# A nanobody against the bacterial adapter ClpS

A tyrosine on a helix of ClpS, the adapter protein of the ATP-dependent Clp protease, meets side chains from all the CDR loops of the starting nanobody. The rest of the site mixes aromatic helix residues with a polar, acidic loop. Every structure and binding effect described here is predicted by computation rather than measured.

Target sequence: MSNNILRQPQLQVETEELKRLRARLLPPYRVILYDDDYNEMNYVVFVLLHCINNLSQAEAERIMLTAHLTGSAIAAVCPKETAEFYQERLLSYGLTATIEPE

Starting nanobody: DVQLVESGGGLVQAGGSLRLSCAASGFTFRAPAMYWGRQAPGKGREWVSGIIVEDDSTAYASSVKGRFTISRDNAKNTLYLQMNNLKPEDTALYYCARVVYPSGVSFRYWGQGTQVTVSS

Modelled complex:
Amino acid sequence: MSNNILRQPQLQVETEELKRLRARLLPPYRVILYDDDYNEMNYVVFVLLHCINNLSQAEAERIMLTAHLTGSAIAAVCPKETAEFYQERLLSYGLTATIEPE
Amino acid sequence: DVQLVESGGGLVQAGGSLRLSCAASGFTFRAPAMYWGRQAPGKGREWVSGIIVEDDSTAYASSVKGRFTISRDNAKNTLYLQMNNLKPEDTALYYCARVVYPSGVSFRYWGQGTQVTVSS
Repeated sequence: MSNNILRQPQLQVETEELKRLRARLLPPYRVILYDDDYNEMNYVVFVLLHCINNLSQAEAERIMLTAHLTGSAIAAVCPKETAEFYQERLLSYGLTATIEPE
Repeated sequence: DVQLVESGGGLVQAGGSLRLSCAASGFTFRAPAMYWGRQAPGKGREWVSGIIVEDDSTAYASSVKGRFTISRDNAKNTLYLQMNNLKPEDTALYYCARVVYPSGVSFRYWGQGTQVTVSS
């Protein structure tokens, strides 16, 4: 076990190979926000900003308006576990959301 | 039984202040969000301000930012809206809302509202 340093280049290669394999086998997921008749539009923006990491005010407004005008909008594209978390958060604030593989 | 009761509305001159209260009773689950909305005659509902219970973060509609302040008192189970520098366009029925999520389905509750009338 004293020669662990000799394996660092292989670890880096394995990590990149693991990333490429993961991308082929574990695609990112879309979080889909749907229009509804119950929520005030700026409440939807408020919830999006709270629930989805790194969303700007302008992005949240665009997502809300797209859902309002067309029926649905992509709120995020992220790994499956994060998409499941976002979906549950949005549901808990009274929004309607699903997830699907990209 | 779940109930939200607003109070503190009234007639006020432009530039004046009012403080609205929303007393909640009968809720058995914590609400993730609480907010104030308003509705002027012949207009749709407008979200005014909200607070996230998880971290007490707040947000405001652009039309009221800098003039209105949302707050809550957990011991009294009461939500507040301090309204300063009131304008005639703030005239509306103000209602509070609470979103709860007991198990897989969210429920939203509204109070009856309290009228705010701002004269010029």

Numbering is sequential along each chain, with no antibody scheme. The tyrosine is target Y93, and the acidic loop carries target E40, which binder Y35, R45, W47 and Y95 surround. Each design is built on the best so far, called the reference, and compared with it. Swapped positions always belong to the binder.

## V to T at position 99

V99 in CDR3 rests against target Y93. With threonine in its place, the predicted complex weakens. No reliable pose emerges, but threonine is about the size of valine, so the likely cost is a hydroxyl where the aromatic ring favors a nonpolar neighbor. V99 stays.

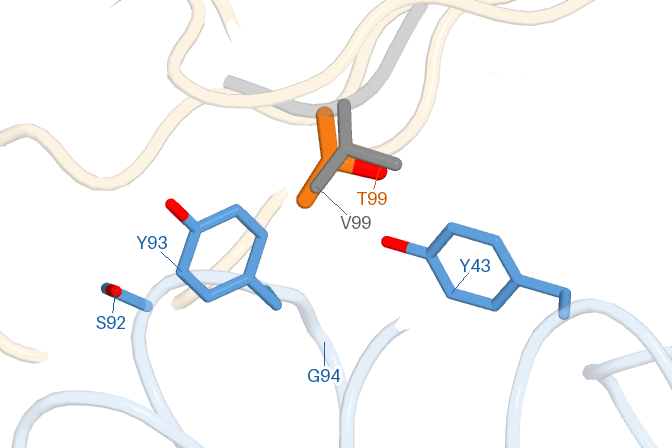
V to T at position 99, with the old side chain gray, the new one orange, and target Y43, S92, Y93 and G94 blue. The close-ups each come from a single predicted structure, whose polar contacts are dashed; only those that persist from model to model count as bonds in the text.

## R to F at position 108

R108 in CDR3 hydrogen-bonds to target N39. If the binder takes on phenylalanine here, its engagement is expected to be severely impaired. The variant cannot be placed with confidence, plausibly because a phenyl ring offers N39 no hydrogen bond. The swap is dropped.

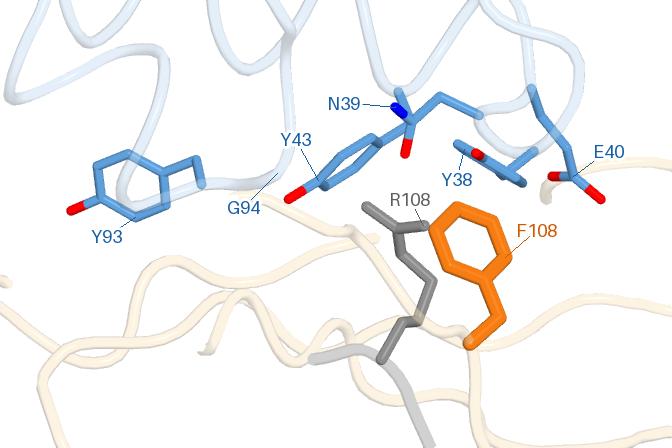
R to F at position 108, with target Y38, N39, E40 and Y43.

## I to L at position 51

I51 in CDR2 only grazes target F46. The leucine variant is modelled as a binder equivalent to the reference. L51 grazes the same ring, which suggests that either hydrophobic isomer serves at this margin. The reference keeps I51.

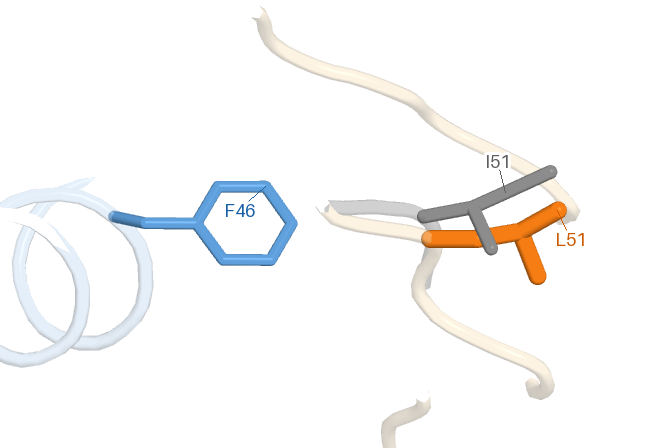
I to L at position 51, with target F46.

## S to D at position 57

S57 in CDR2 lies at the fringe of target F46 and H50. Owing to the aspartate, the computed complex weakens greatly and has no dependable arrangement. A carboxylate may be hard to keep hydrated near these rings, though the faint original contacts hardly explain so large a loss. S57 stays.

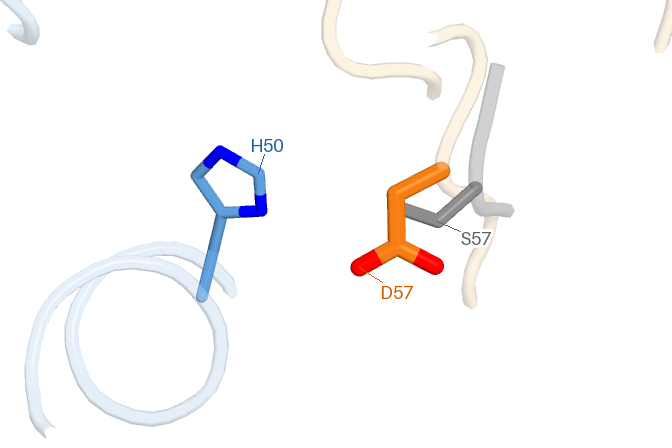
S to D at position 57, with target H50.

## D to T at position 55 and P to V at position 102

D55 in CDR2 brushes target H50, while P102 in CDR3 has no lasting target contact. If the binder takes on both swaps, its engagement is predicted to be enhanced. T55 still only brushes H50 and V102 finds no steady partner, so the contacts explain nothing, and neither swap can take the credit alone. Both enter the reference.

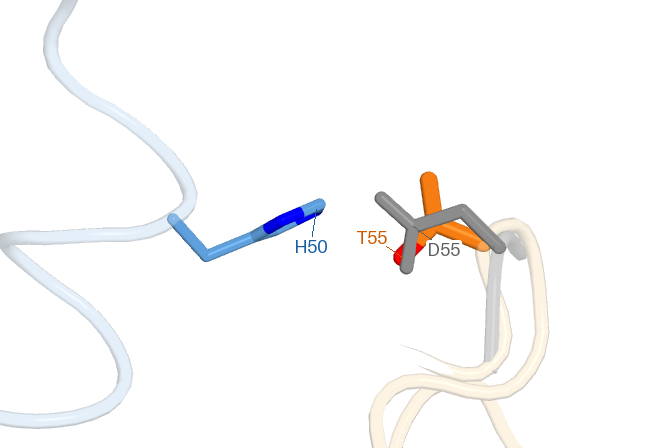
D to T at position 55, with target H50.

## S to D at position 57 and S to I at position 106

In this reference, S57 skims target F46, and S106 in CDR3 hydrogen-bonds to the backbone of target L91. The double variant behaves computationally as a badly compromised binder, with no trustworthy pose. Isoleucine lacks the bonding hydroxyl, but D57 is already damaging alone, so the share of I106 is unknown. Neither is kept.

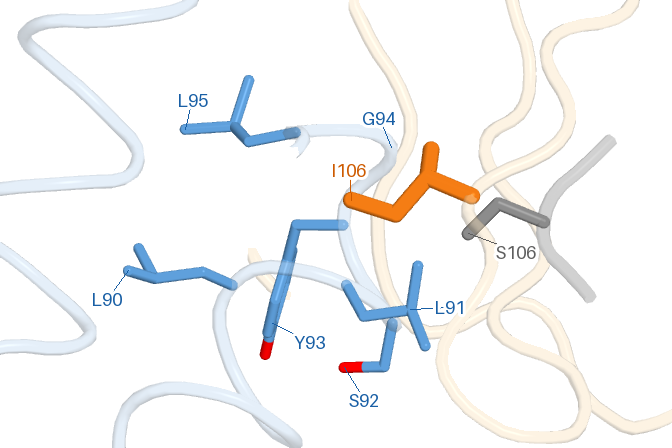
S to I at position 106, laid onto the earlier design's pose, with target L91, S92, Y93 and G94.

## S to R at position 106

This design changes only S106, the partner of the target L91 backbone. Owing to the arginine, the predicted complex weakens sharply. Its geometry is uncertain, but a short hydroxyl side chain probably fits close against the target backbone where a long, charged one cannot. S106 stays.

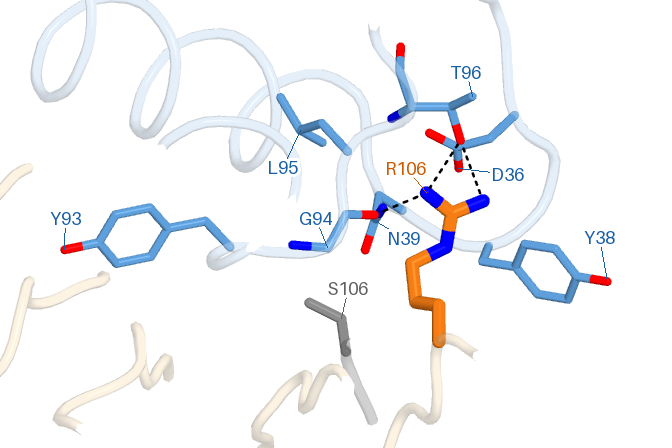
S to R at position 106, with target residues including D36, Y38, G94 and L95.

## I to P at position 51

I51 makes only glancing contact with target F46. If the binder takes on proline here, its modelled engagement is impaired. P51 lies against target Y43, F46 and Y93, binder V53 reaches target H50 and Y93, and binder V99 reaches target G94. However, binder I52 leaves target F46 and H50, and binder R45 no longer nestles against target E40. Proline may distort the start of CDR2, trading useful contacts for poorer ones. I51 stays.

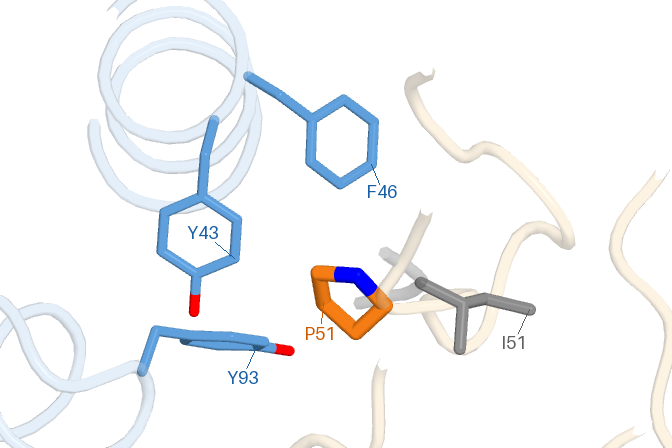
I to P at position 51, with the old binder laid onto the new pose beside target Y43, F46 and Y93.

## Y to S at position 101

Y101 in CDR3 hydrogen-bonds to target E88 and lies across E88, L91 and S92. The serine variant is predicted to be a much poorer binder. S101 keeps only the S92 contact, the pose shifts, and binder R45 loses its bond to the target Y38 backbone and its packing against target E40. The tyrosine's reach and broad ring seem to set the whole binder's orientation, and it is retained.

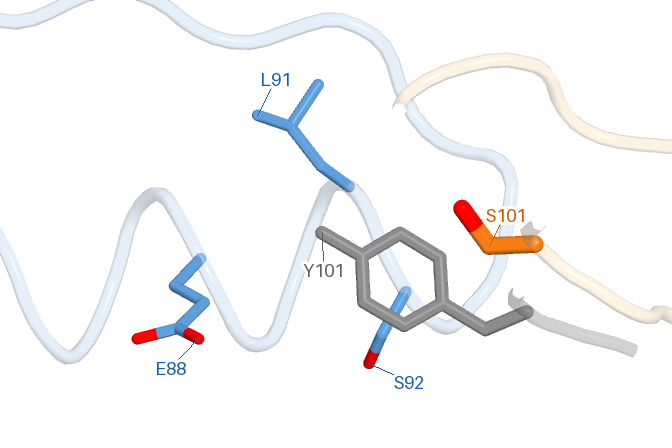
Y to S at position 101, with target E88, L91 and S92.

## T to N at position 55

T55 sits at the edge of target H50. With asparagine there, the computed complex holds about as before. N55 is just as marginal a contact, so this position appears to accept different small polar residues. T55 remains in the reference.

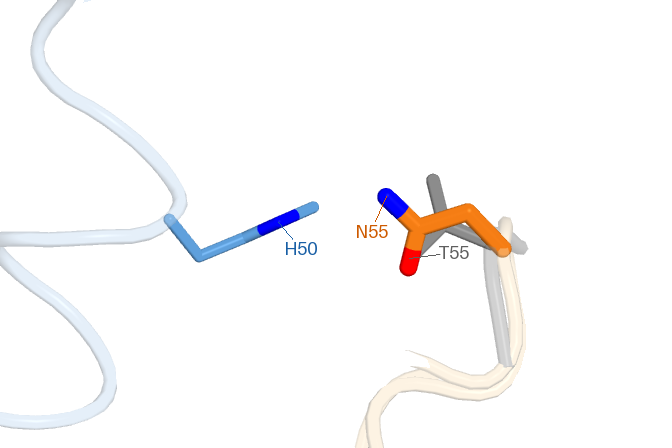
T to N at position 55, with target H50.

## R to T at position 108

R108 still donates its hydrogen bond to target N39. If the binder takes on threonine, its engagement is expected to suffer. T108 has no stable target contact, binder Y35 loses its bond and packing with target E40, and binder R45 loses its bond to the target Y38 backbone. Together with the phenylalanine result, this suggests that the position needs both length and polarity to hold the acidic loop. R108 stays.

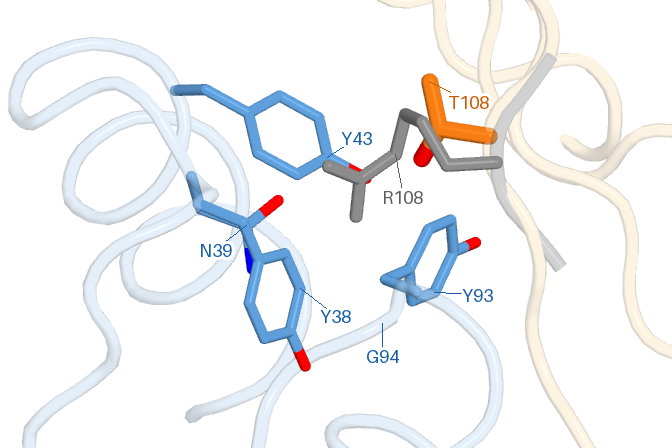
R to T at position 108, with target Y38, N39 and Y43.

## A to K at position 33 and A to D at position 59

A33 in CDR1 sits against target Y93, and A59 in CDR2 against target F46. The variant is modelled as a severely compromised binder and settles into no credible pose. Each swap puts bulk and charge where a methyl group meets an aromatic ring, so either or both could be responsible. Both alanines stay.

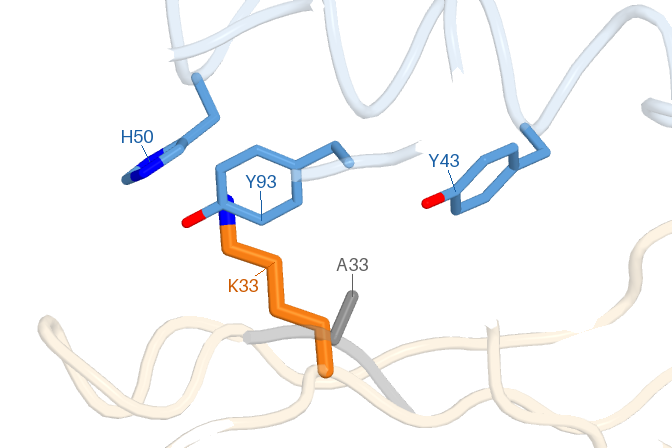
A to K at position 33, laid onto the earlier design's pose, with target Y43, H50 and Y93.

## V to L at position 99 and S to D at position 106

V99 contacts target Y93, and S106 bonds to the target L91 backbone. Owing to the pair of swaps, the predicted complex weakens greatly, leaving no reliable contacts to inspect. Leucine may crowd the tyrosine, and aspartate cannot donate a hydrogen bond to a backbone carbonyl, but the effects cannot be separated. Neither is carried forward.

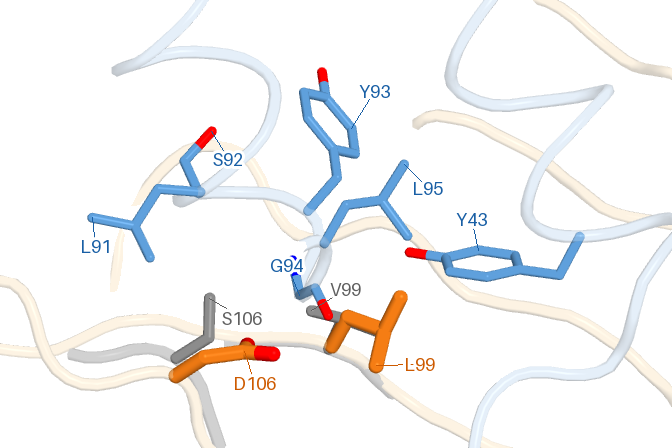
V to L at position 99 and S to D at position 106, laid onto the earlier design's pose, with target Y43, L91, Y93 and G94.

## T to I at position 58

T58 in CDR2 has only slight contact with target F46. If the binder takes on isoleucine, its computed engagement is enhanced. I58 remains peripheral to F46, but binder T55 now settles against target H50. The benefit may be indirect, through a small adjustment of CDR2. I58 joins the reference.

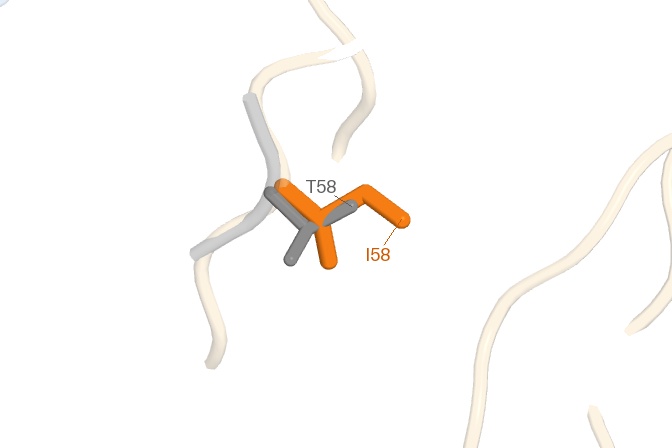
T to I at position 58, with no target residue close enough to be drawn.

## I to N at position 52

I52 in CDR2 fits among target F46, H50 and Y93. The asparagine variant is predicted to be a far weaker binder, and its placement is unresolved. A polar amide is probably a poor substitute for a branched hydrocarbon that bridges these rings. I52 stays.

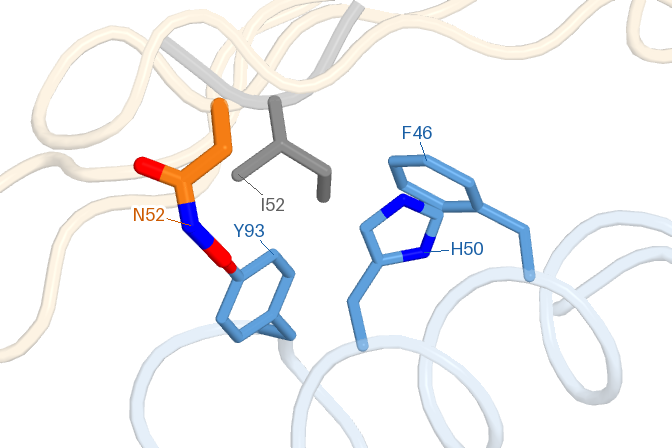
I to N at position 52, with target F46, H50 and Y93.

## T to D at position 55

T55 now leans on target H50, and this swap restores the starting residue. With aspartate back, the modelled complex stays about as strong as before. D55 only brushes H50, while binder E54 gains a hydrogen bond to it, perhaps in compensation. This hints that V102 matters to the earlier paired gain, although the background now includes I58. The reference keeps T55.

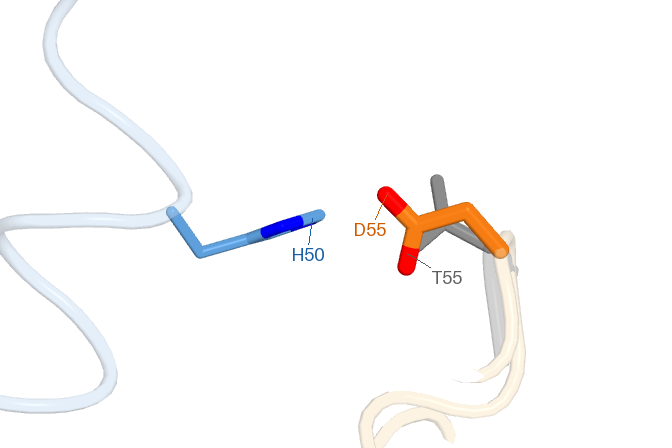
T to D at position 55, with target H50.

## Y to L at position 35

Y35 in CDR1 hydrogen-bonds to target E40 and presses against E40 and Y43. If the binder takes on leucine, its engagement is expected to be heavily impaired. No convincing pose is found. Leucine has neither a hydroxyl for the carboxylate nor a ring for Y43, and both losses may matter. Y35 stays.

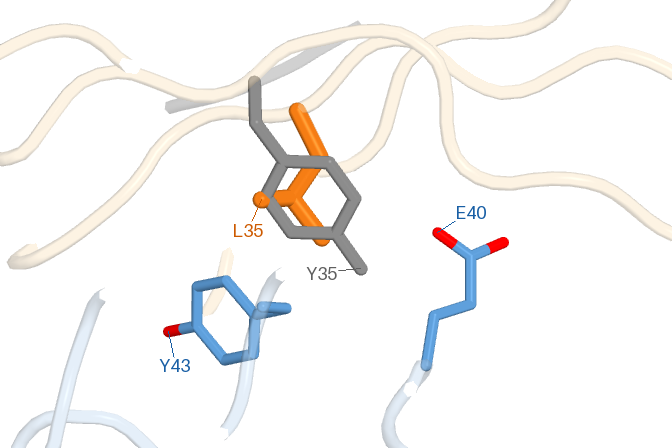
Y to L at position 35, with target E40 and Y43.

## A to K at position 59 and V to G at position 99

A59 abuts target F46, and in this reference V99 touches target Y43 and Y93. The variant behaves computationally as a deeply compromised binder, without a well-defined pose. Lysine may crowd F46, while glycine removes the side chain that meets the tyrosines, but neither effect is isolated. Both swaps are dropped.

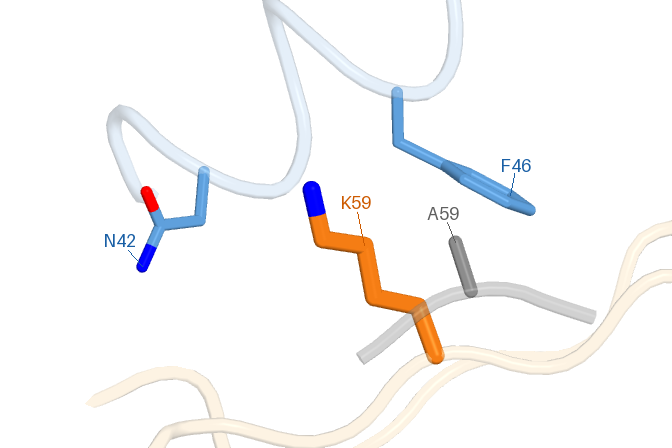
A to K at position 59, with target N42 and F46.

## P to Q at position 32

P32 in CDR1 rests on target Y93. Owing to the glutamine, the predicted complex strengthens. Q32 keeps the Y93 contact, lies against target S92 and hydrogen-bonds to it. Binder T55 gives up its packing with target H50, as does binder Y101 with target L91, so the new amide interaction appears to outweigh those losses. Q32 is carried forward.

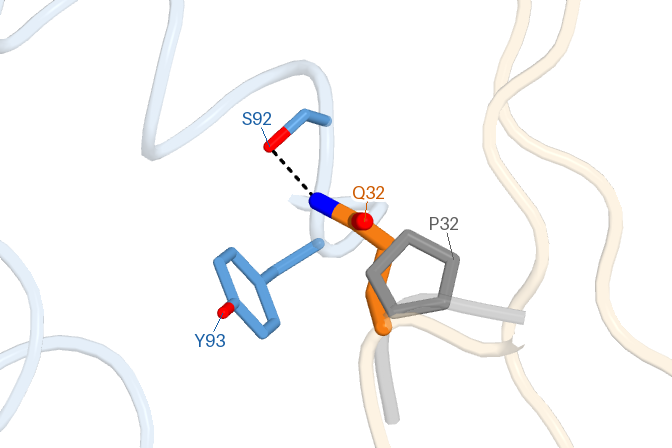
P to Q at position 32, with target S92 and Y93.

## The resulting design

The best design overall carries P to Q at position 32, D to T at position 55, T to I at position 58 and P to V at position 102. It is predicted to bind far better than the start, and its interface is modelled with confidence. Binder S106 now bonds to the backbone of target G94.

Final sequence: DVQLVESGGGLVQAGGSLRLSCAASGFTFRAQAMYWGRQAPGKGREWVSGIIVETDSIAYASSVKGRFTISRDNAKNTLYLQMNNLKPEDTALYYCARVVYVSGVSFRYWGQGTQVTVSS

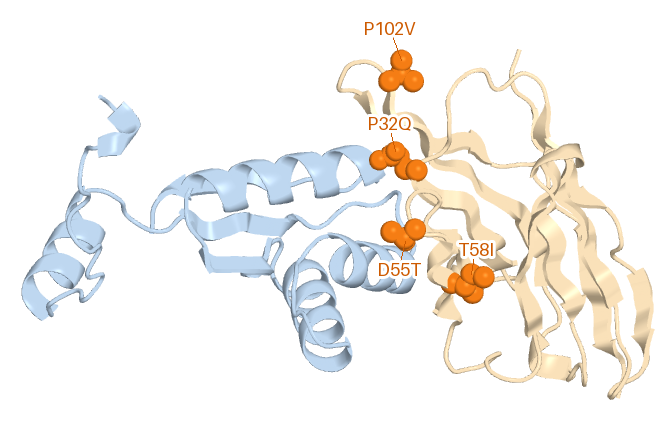
The whole final complex, with the target pale blue, the binder pale orange, and side chains that differ from the start as orange spheres.

## What ClpS wants from a binder

Against target F46, H50 and Y93, the predictions favor closely fitting nonpolar side chains: binder I52 and V99 and, on the weaker evidence of paired swaps, the small A33 and A59. At the acidic loop they favor hydrogen-bond donors with reach, namely binder Y35 for target E40 and binder R108 for target N39. Framework R45 forms a salt bridge with target E40, framework Y95 hydrogen-bonds to it, and framework W47 spans target E40, N42, Y43 and F46, though no swap tests these positions.

Along target E88 to G94, the predictions favor a binder with tyrosine at 101, glutamine at 32 and a small serine at 106. Away from the core they favor isoleucine at 58 and perhaps valine at 102, while 55 tolerates threonine, asparagine or aspartate. They argue against polar residues at 52 and 99, aspartate at 57, proline at 51, arginine at 106, and side chains at 35, 101 or 108 that cannot reach and hydrogen-bond to their target partners.